This site asks a binder to deal with three kinds of chemistry at once: acidic loops, a stretch rich in lysine and arginine, and exposed methionine and aromatic side chains. It belongs to an oxidized purine nucleoside triphosphate hydrolase from Negativicutes.

Target sequence: MRDTSLVYPVDSRGRVLLGRKKRGMGFGKWNGFGGKIEKGETMRQCAVRELREECGLIARTQDLELAAELYFQNTEDPEWSHAGIVYLVRIWSGAPAVSDEMEPRWFSPDALPFDRMWQADCQWLPLILKGKKIRGVIHFAEDGDTVTGYEFSEMK

Starting design, a helical minibinder of 84 residues: MKVLDRYLSDEELLAAFRKVFETIQRNLDANPFKVFLALGASRKEARLLYRGFSEVVDDLPAEPTEEELREAVERMKAYIEAHE

Predicted complex (target, then binder):
């Protein structure tokens, strides 16, 4: 599977912007904004492109804050794995807008909708929202959502 | 045996794909792996079917045309054949 970007906008009040998926894998779930890297772009370029496409926010690649380097691995199908590079962003132009793919909404970090997110997100998203910078592996069951294990370490 | 051999025709695979696609849009707890199992795939078959489905599903609009579904199924078949 191709590697992916993921971006979480964080406002001056510490709220995080999530999008509710309107199509595809994870339909109806809340997620950060991102997608699969395309030929000829860097991961930061992928992140900025997807952020604009999915919720209308315009950010510069230099304003992305690297928050996590995650490796997602299926336990029963290890060849089906990919990296997810996770950024926070605090500087942008525009306002969140509904797109064909996402319906954006602000959340308090104390009230994240984990019951309507991918199961793994509760393992790492709170850490990066508290300012940790992490690297890790997340192991999934055959269903690609059930977490069977994870290993995290802090980056400098 | 080859995962696609469980389908007698491209129309059977298309019907399975459509069922999985529609099911995950109606039920937030639904999962393509589990739907393929419910449609009769073995666990080994369902892993590769799910992987192939996952490679193509995000390119589809929420309400895809028949042609868009058929194109996605052709891409899924190519993926599965390349990874068997």
């Amino acid at each position: 599977m191709r590697d992916t970007s993921l971006v979480y906008p964080v406002d001056s009040r510490g709220r995080v912007l999530l999008g509710r998926k309107k199509r595809g894998m994870g339909f109806g779930k809340w997620n950060g904004f991102g997608g699969k890297i395309e030929k000829g772009e860097t991961m930061r370029q992928c992140a900025v492109r997807e952020l604009r496409e999915e919720c209308g926010l315009i950010a510069r690649t230099q304003d992305l804050e690297l928050a996590a380097e995650l490796y997602f691995q299926n336990t029963e199908d290890p060849e089906w794995s990919h990296a997810g590079i996770v950024y926070l962003v605090r500087i942008w132009s525009g306002a969140p807008a509904v797109s064909d793919e996402m319906e954006p909404r602000w959340f308090s970090p104390d009230a994240l909708p984990f019951d309507r997110m991918w199961q793994a997100d509760c393992q790492w998203l709170p850490l990066i929202l508290k300012g940790k910078k992490i690297r890790g592996v997340i192991h999934f069951a055959e269903d690609g959502d059930t977490v069977t294990g994870y290993e995290f370490s802090e980056m400098k | 045996m080859k995962v696609l051999d469980r389908y007698l025709s491209d129309e059977e695979l298309l019907a399975a794909f459509r069922k999985v696609f529609e099911t995950i849009q109606r039920n937030l707890d639904a999962n393509p792996f589990k739907v393929f199992l419910a449609l009769g795939a073995s666990r080994k078959e369902a892993r590769l079917l799910y992987r192939g489905f996952s490679e193509v599903v995000d390119d589809l609009p929420a309400e895809p045309t028949e042609e868009e579904l058929r194109e996605a199924v052709e891409r899924m078949k190519a993926y599965i054949e390349a990874h068997e």

Every structure and outcome below is a computational prediction, and none has been confirmed by experiment.

Each step applies a few swaps to the baseline, the best binder so far, and they are kept only if the result ranks better. Because swaps come in groups, explanations are inferences. Target residues are labelled as such; all others are the binder's.

## Step 1: Positions 57 and 79

Val57 to His with Tyr79 to Leu ranks worse. Val57 rests against target Gly24 and Met25. Histidine adds a hydrogen bond to that methionine's backbone, but Asp58 loses its own, possibly a poor trade. Position 79 has no lasting target contact.

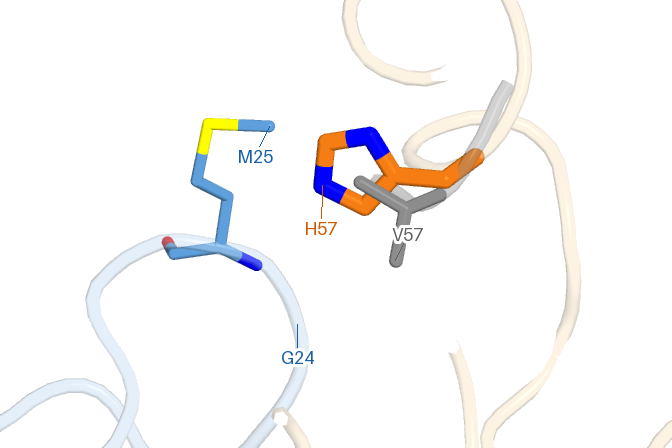
Val57 to His beside target Gly24 and Met25, with the old side chain gray, the new one orange and target residues blue. Only one of the repeated predictions is pictured each time, with dashes for its possible hydrogen bonds; only those that persist from model to model count as bonds in the text.

## Step 2: Positions 51, 54 and 79

Arg51 to Lys, Ser54 to Asn and Tyr79 to His together underperform in silico. Lysine preserves the salt bridge to target Asp77. Position 54, however, leaves target Trp80 for target Met1, Met25 and Lys36, so the larger polar side chain may shift helix 3.

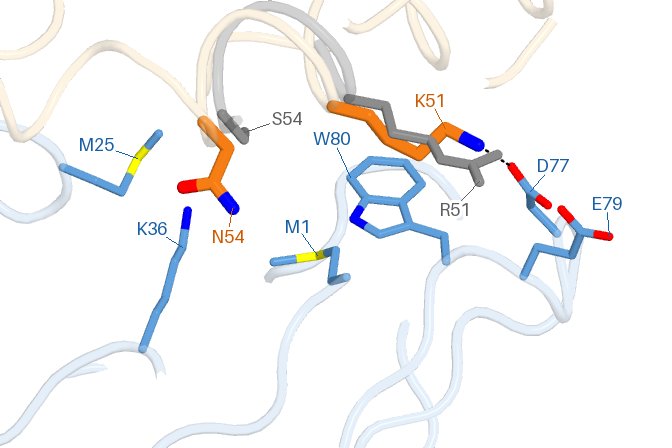
Arg51 to Lys and Ser54 to Asn, with target Met25, Lys36, Asp77 and Trp80.

## Step 3: Positions 25 and 47

With Gln25 to Asp and Arg47 to Met, the design is expected to be a weaker binder. Position 25 trades packing against target Phe27 for a hydrogen bond to the backbone of target Gly24. Methionine still reaches target Glu76 and Glu142 but, being uncharged, cannot replace arginine's salt bridge to the latter.

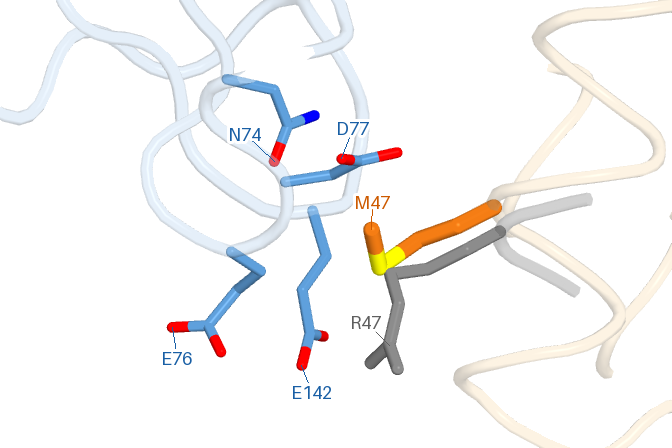
Arg47 to Met near target Glu76, Asp77 and Glu142.

## Step 4: Positions 24, 34 and 61

The combination of Ile24 to Arg, Lys34 to Gly and Pro61 to Ile ranks far worse. The original residues only graze the target, and the variant cannot be placed reliably, so contacts offer no explanation. Glycine's flexibility may destabilize helix 2.

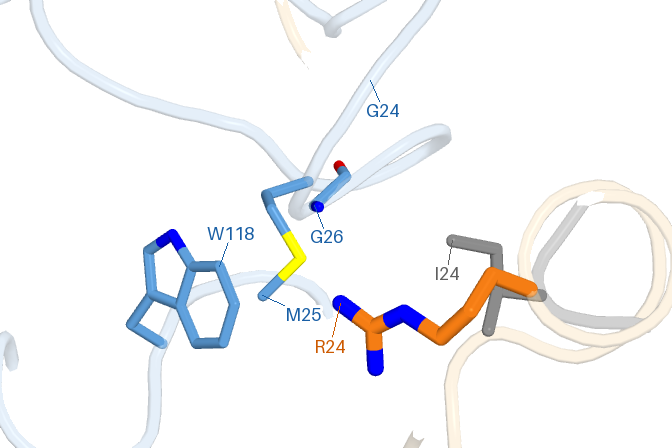
Ile24 to Arg, with target Gly24, Met25, Gly26 and Trp118.

## Step 5: Positions 24 and 47

Pairing Ile24 to Phe with Arg47 to Met underperforms in silico. The new ring settles against target Gly24 and Met25, while Gln25, Pro32 and Ser54 lose their earlier packing. The salt bridge from position 47 to target Glu142 disappears again, a plausible cost shared with step 3.

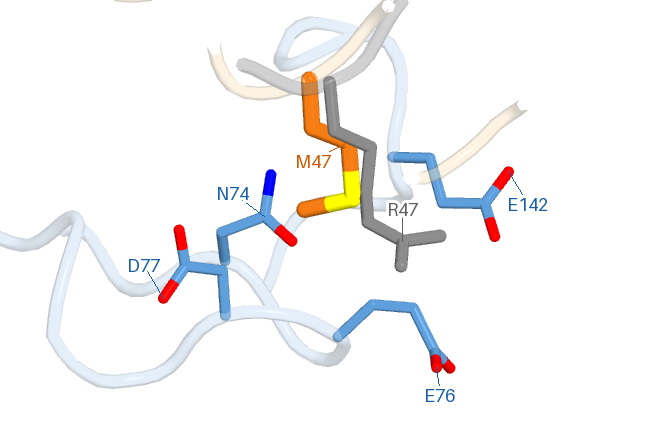
Arg47 to Met among target Asn74, Glu76, Asp77 and Glu142.

## Step 6: Positions 34 and 43

Lys34 to Ile and Arg43 to Tyr give a design that ranks worse. Tyrosine cannot reproduce the salt bridge from Arg43 to target Glu142, which may matter, but the modelled complex is too uncertain to show new contacts.

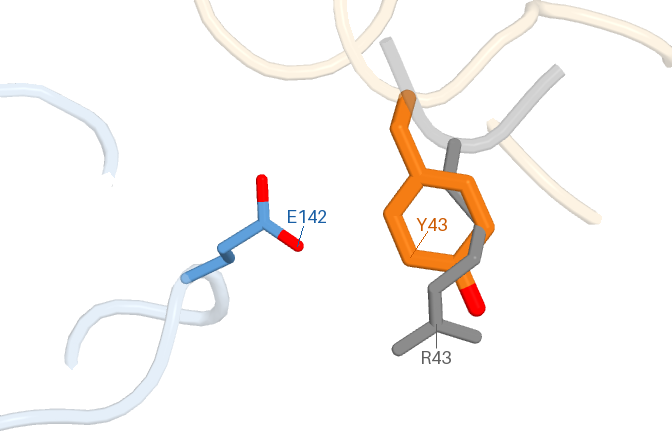
Arg43 to Tyr, with target Glu142.

## Step 7: Positions 33, 43 and 62

After Phe33 to Tyr, Arg43 to Tyr and Ala62 to Lys, a weaker binder is expected. Either ring at 33 lies against target Glu142 and Asp143, and position 62 stays peripheral. Tyr43 finds no steady partner in place of the lost salt bridge, again suggesting that positive charge is useful here.

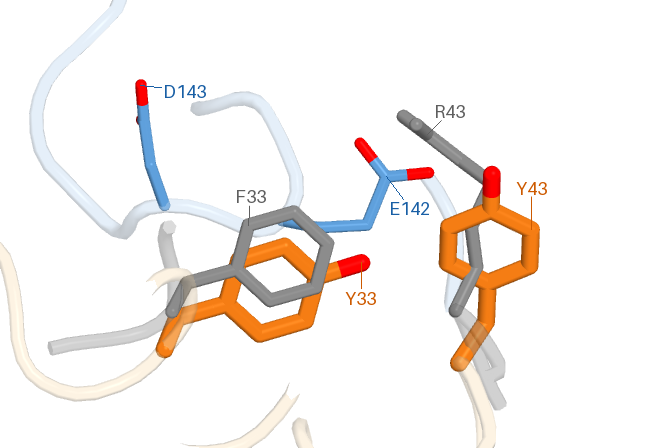
Phe33 to Tyr and Arg43 to Tyr, with target Glu142 and Asp143.

## Step 8: Positions 47, 50 and 58

Arg47 to Tyr, Tyr50 to Phe and Asp58 to Glu rank worse as a set. Tyr47 packs widely and hydrogen bonds to target Asp77, but gives up the bridge to target Glu142. Phe50 loses the hydrogen bond to the backbone of target Asp143, and the longer Glu58 approaches the like-charged target Glu101. Extra packing apparently cannot offset these polar costs.

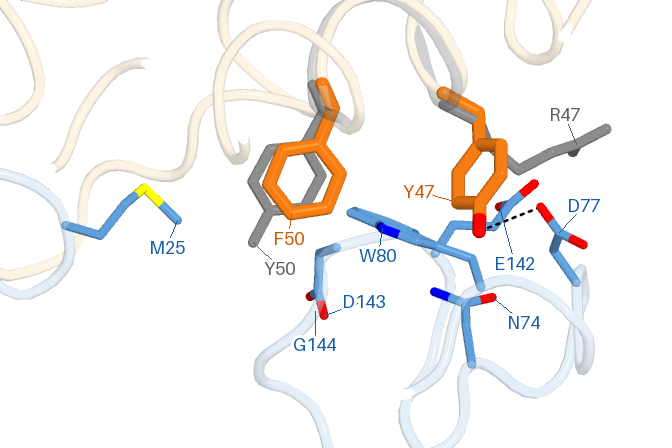
Tyr50 to Phe and Arg47 to Tyr, with target Met25, Asp77, Trp80, Glu142 and Asp143.

## Step 9: Positions 26, 28 and 54

A design with Arg26 to Lys, Leu28 to Ile and Ser54 to Ala outperforms the baseline in silico. Leucine touched target Gly28; isoleucine also meets target Lys29 and Arg116, whose long side chains offer nonpolar surface. Alanine stays on target Trp80, where a methyl group may suit the ring better than a hydroxyl. Lys26 only brushes target Phe27. All three swaps carry forward.

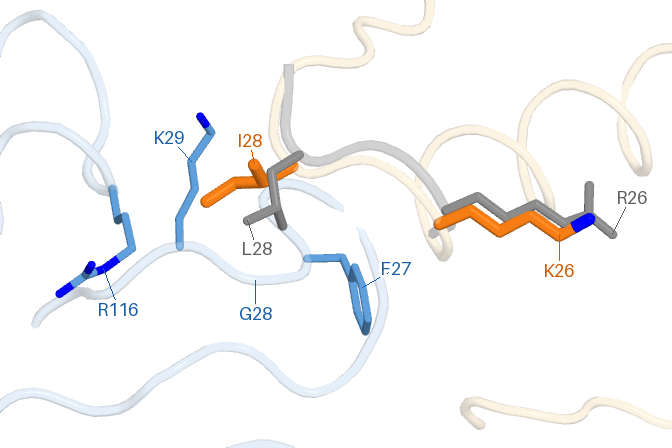
Leu28 to Ile and Arg26 to Lys, with target Phe27, Gly28, Lys29 and Arg116.

## Step 10: Positions 50, 58 and 80

Tyr50 to Phe, Asp58 to Asn and Ile80 to Val leave the ranking about level, so the baseline stands. Phe50 keeps its packing without the hydrogen bond. Asn58 still bonds to the backbone of target Met25 but loses the baseline's salt bridge to target Lys21. Neither lost interaction seems essential, and position 80 lies outside the interface.

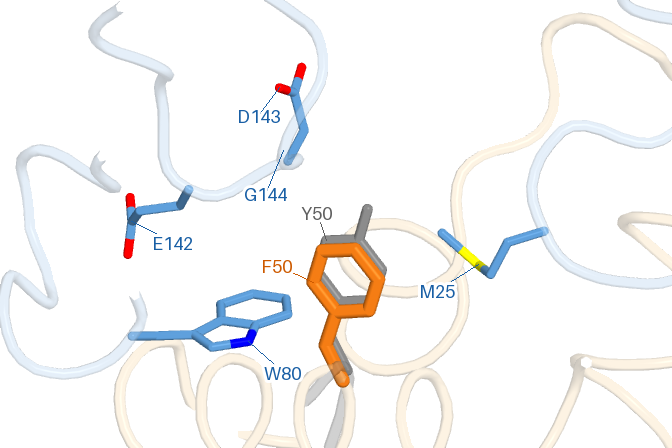
Tyr50 to Phe amid target Met25, Trp80 and Asp143.

## Step 11: Positions 25, 51 and 58

Gln25 to Val, Arg51 to Lys and Asp58 to Leu are expected to give a far weaker binder. Positions 25 and 51 keep their partners. Leu58 touches target Gly24 but forfeits both the bridge to target Lys21 and the hydrogen bond to target Met25. Since asparagine was tolerated, the hydrogen bond looks the more important loss.

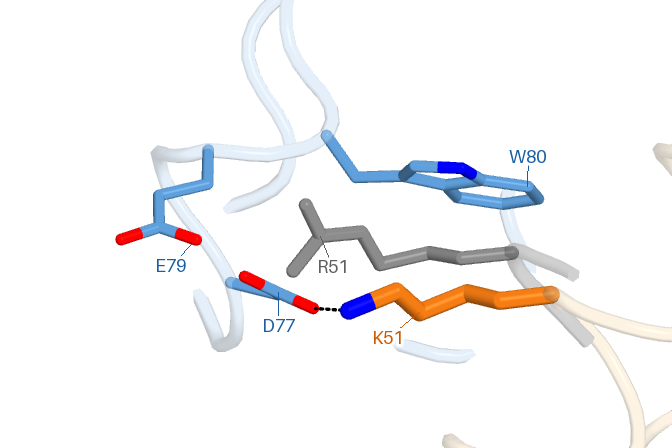
Arg51 to Lys beside target Asp77, Glu79 and Trp80.

## Step 12: Positions 28 and 54

Ile28 to Val plus Ala54 to Met ranks worse. Valine retains isoleucine's partners and adds a backbone hydrogen bond to target Lys29. Met54 extends onto target Met25 while Tyr50 and Phe53 lose contact with it, as though the longer side chain crowds them out.

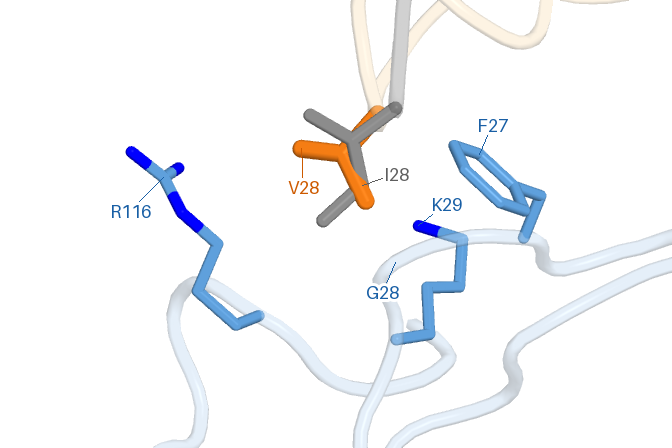
Ile28 to Val, with target Phe27, Gly28, Lys29 and Arg116.

## Step 13: Positions 60 and 71

With Leu60 to Val and Glu71 to Lys, the design ranks better and becomes the baseline. The contacts do little to explain this: position 60 loses a backbone hydrogen bond to target Arg23, and position 71 has no steady partner. Elsewhere, Arg47 gains packing against target Asp77.

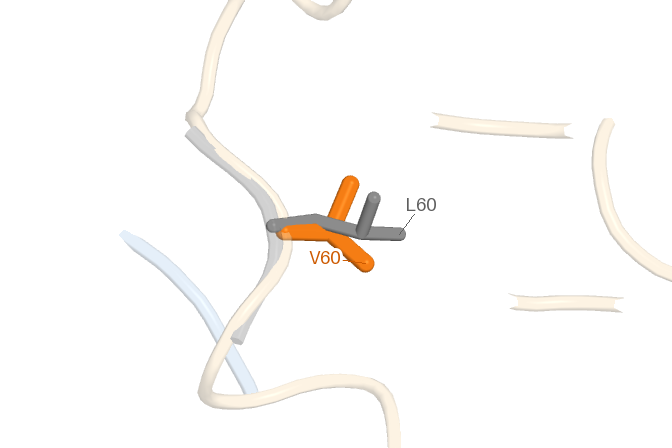
Leu60 to Val, with no target residue near enough to draw.

## Step 14: Positions 31, 33 and 54

Asn31 to Ile, Phe33 to Met and Ala54 to Ser jointly underperform in silico. Isoleucine cannot make asparagine's hydrogen bond to the backbone of target Asp143, and Tyr50 also lets go of that residue. Positions 33 and 54 keep their partners, so a loosened hold on this acidic loop is a likely cause.

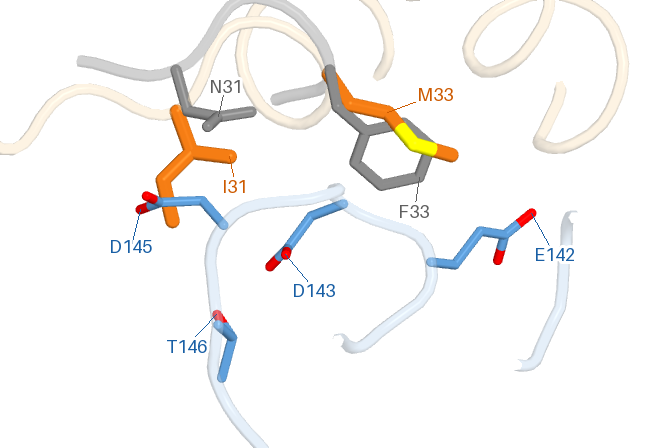
Asn31 to Ile and Phe33 to Met, with target Glu142, Asp143 and Asp145.

## Step 15: Positions 38 and 61

Ala38 to Glu with Pro61 to Lys is expected to weaken binding. Before and after, position 38 has no stable contact and position 61 merely skims target Arg23, leaving the result unexplained.

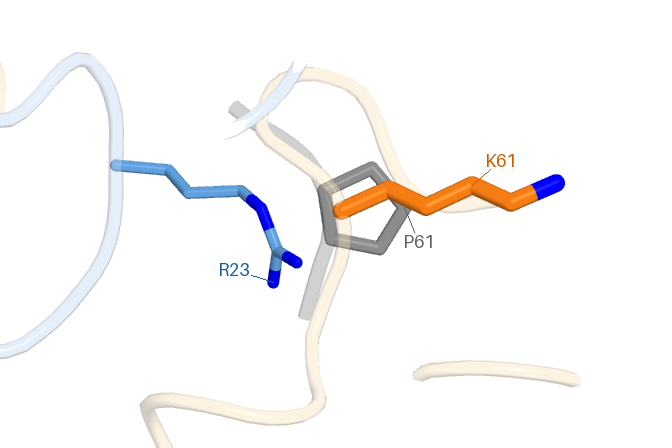
Pro61 to Lys near target Arg23.

## Step 16: Positions 8, 21 and 61

Leu8 to Lys, Phe21 to Leu and Pro61 to Lys together outperform the baseline in silico, and all are kept. Positions 8 and 21 stay off the interface, and position 61 remains at its edge. Since Lys61 also appeared in step 15, its companions may account for the difference, perhaps through the binder's own fold.

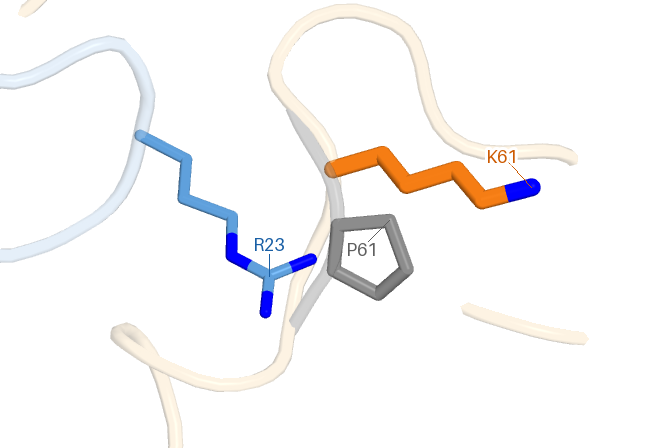
Pro61 to Lys, shown with target Arg23.

## Step 17: Positions 28, 35 and 61

Ile28 to Leu, Val35 to Leu and Lys61 to Pro rank about the same and are not adopted. Leucine now reaches target Lys29 and Arg116 as isoleucine does, while the other positions make little or no contact. This cautions against crediting Ile28 or Lys61 alone for the earlier gains.

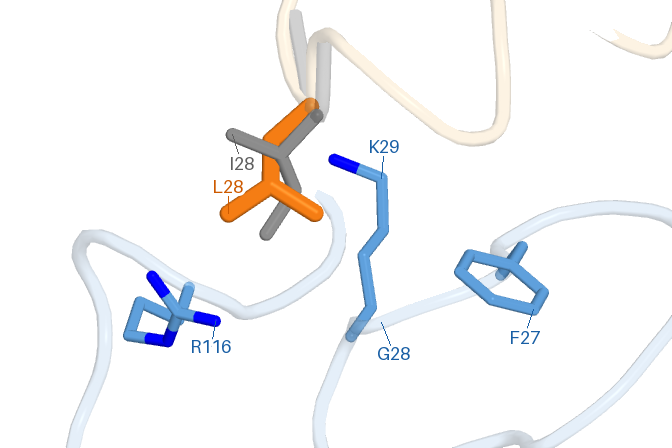
Ile28 to Leu beside target Gly28, Lys29 and Arg116.

## Step 18: Positions 58, 80 and 84

After Asp58 to Asn, Ile80 to Val and Glu84 to Asp, the ranking is essentially unchanged and the baseline stays. Asparagine preserves the backbone hydrogen bonds with target Arg23 and Met25, and the bridge to target Lys21 again appears dispensable. Positions 80 and 84 have no lasting target contact.

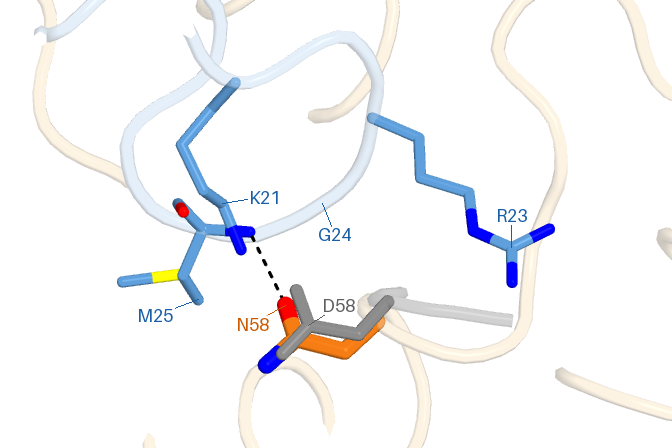
Asp58 to Asn, with target Lys21, Arg23, Gly24 and Met25.

## The resulting design

The best design comes from step 16 and ranks far better than the start, with a confidently predicted interface. It carries Leu8 to Lys, Phe21 to Leu, Arg26 to Lys, Leu28 to Ile, Ser54 to Ala, Leu60 to Val, Pro61 to Lys and Glu71 to Lys.

Final sequence: MKVLDRYKSDEELLAAFRKVLETIQKNIDANPFKVFLALGASRKEARLLYRGFAEVVDDVKAEPTEEELRKAVERMKAYIEAHE

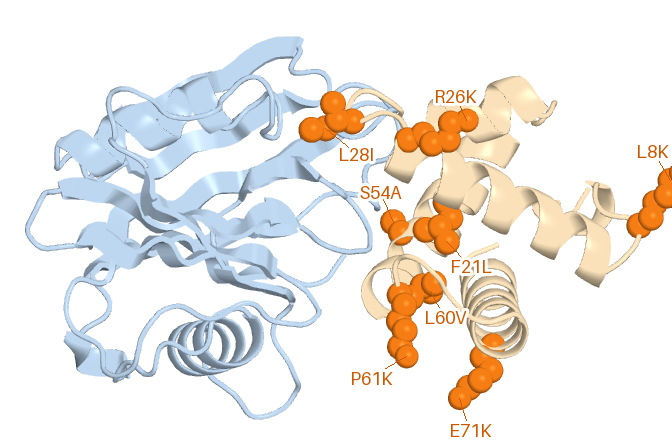
The whole final complex, with the target pale blue, the binder pale orange and side chains that differ from the start as orange spheres.

The predictions favor positive charge opposite the acidic loops: Arg43 pairs with target Glu142, Arg47 with target Glu76 and Glu142, and Arg51 with target Asp77 and Glu79. Conversely, Glu55 pairs with target Lys36. They also favor short polar side chains facing exposed backbone, namely Asn31 at target Asp143, and Asp or Asn at 58 for target Met25.

The favored packing surrounds target Met25 with Pro32, Tyr50, Phe53, Val57 and a small residue at 54, which also meets target Trp80. Beyond this, Gln25 rests on target Phe27, Phe33 covers target Glu142 and Asp143, and Ile or Leu at 28 lies along target Lys29 and Arg116.

Although no swap was tested alone, the predictions argue against neutral residues at 43 and 47, nonpolar ones at 31 and 58, and bulk at 54.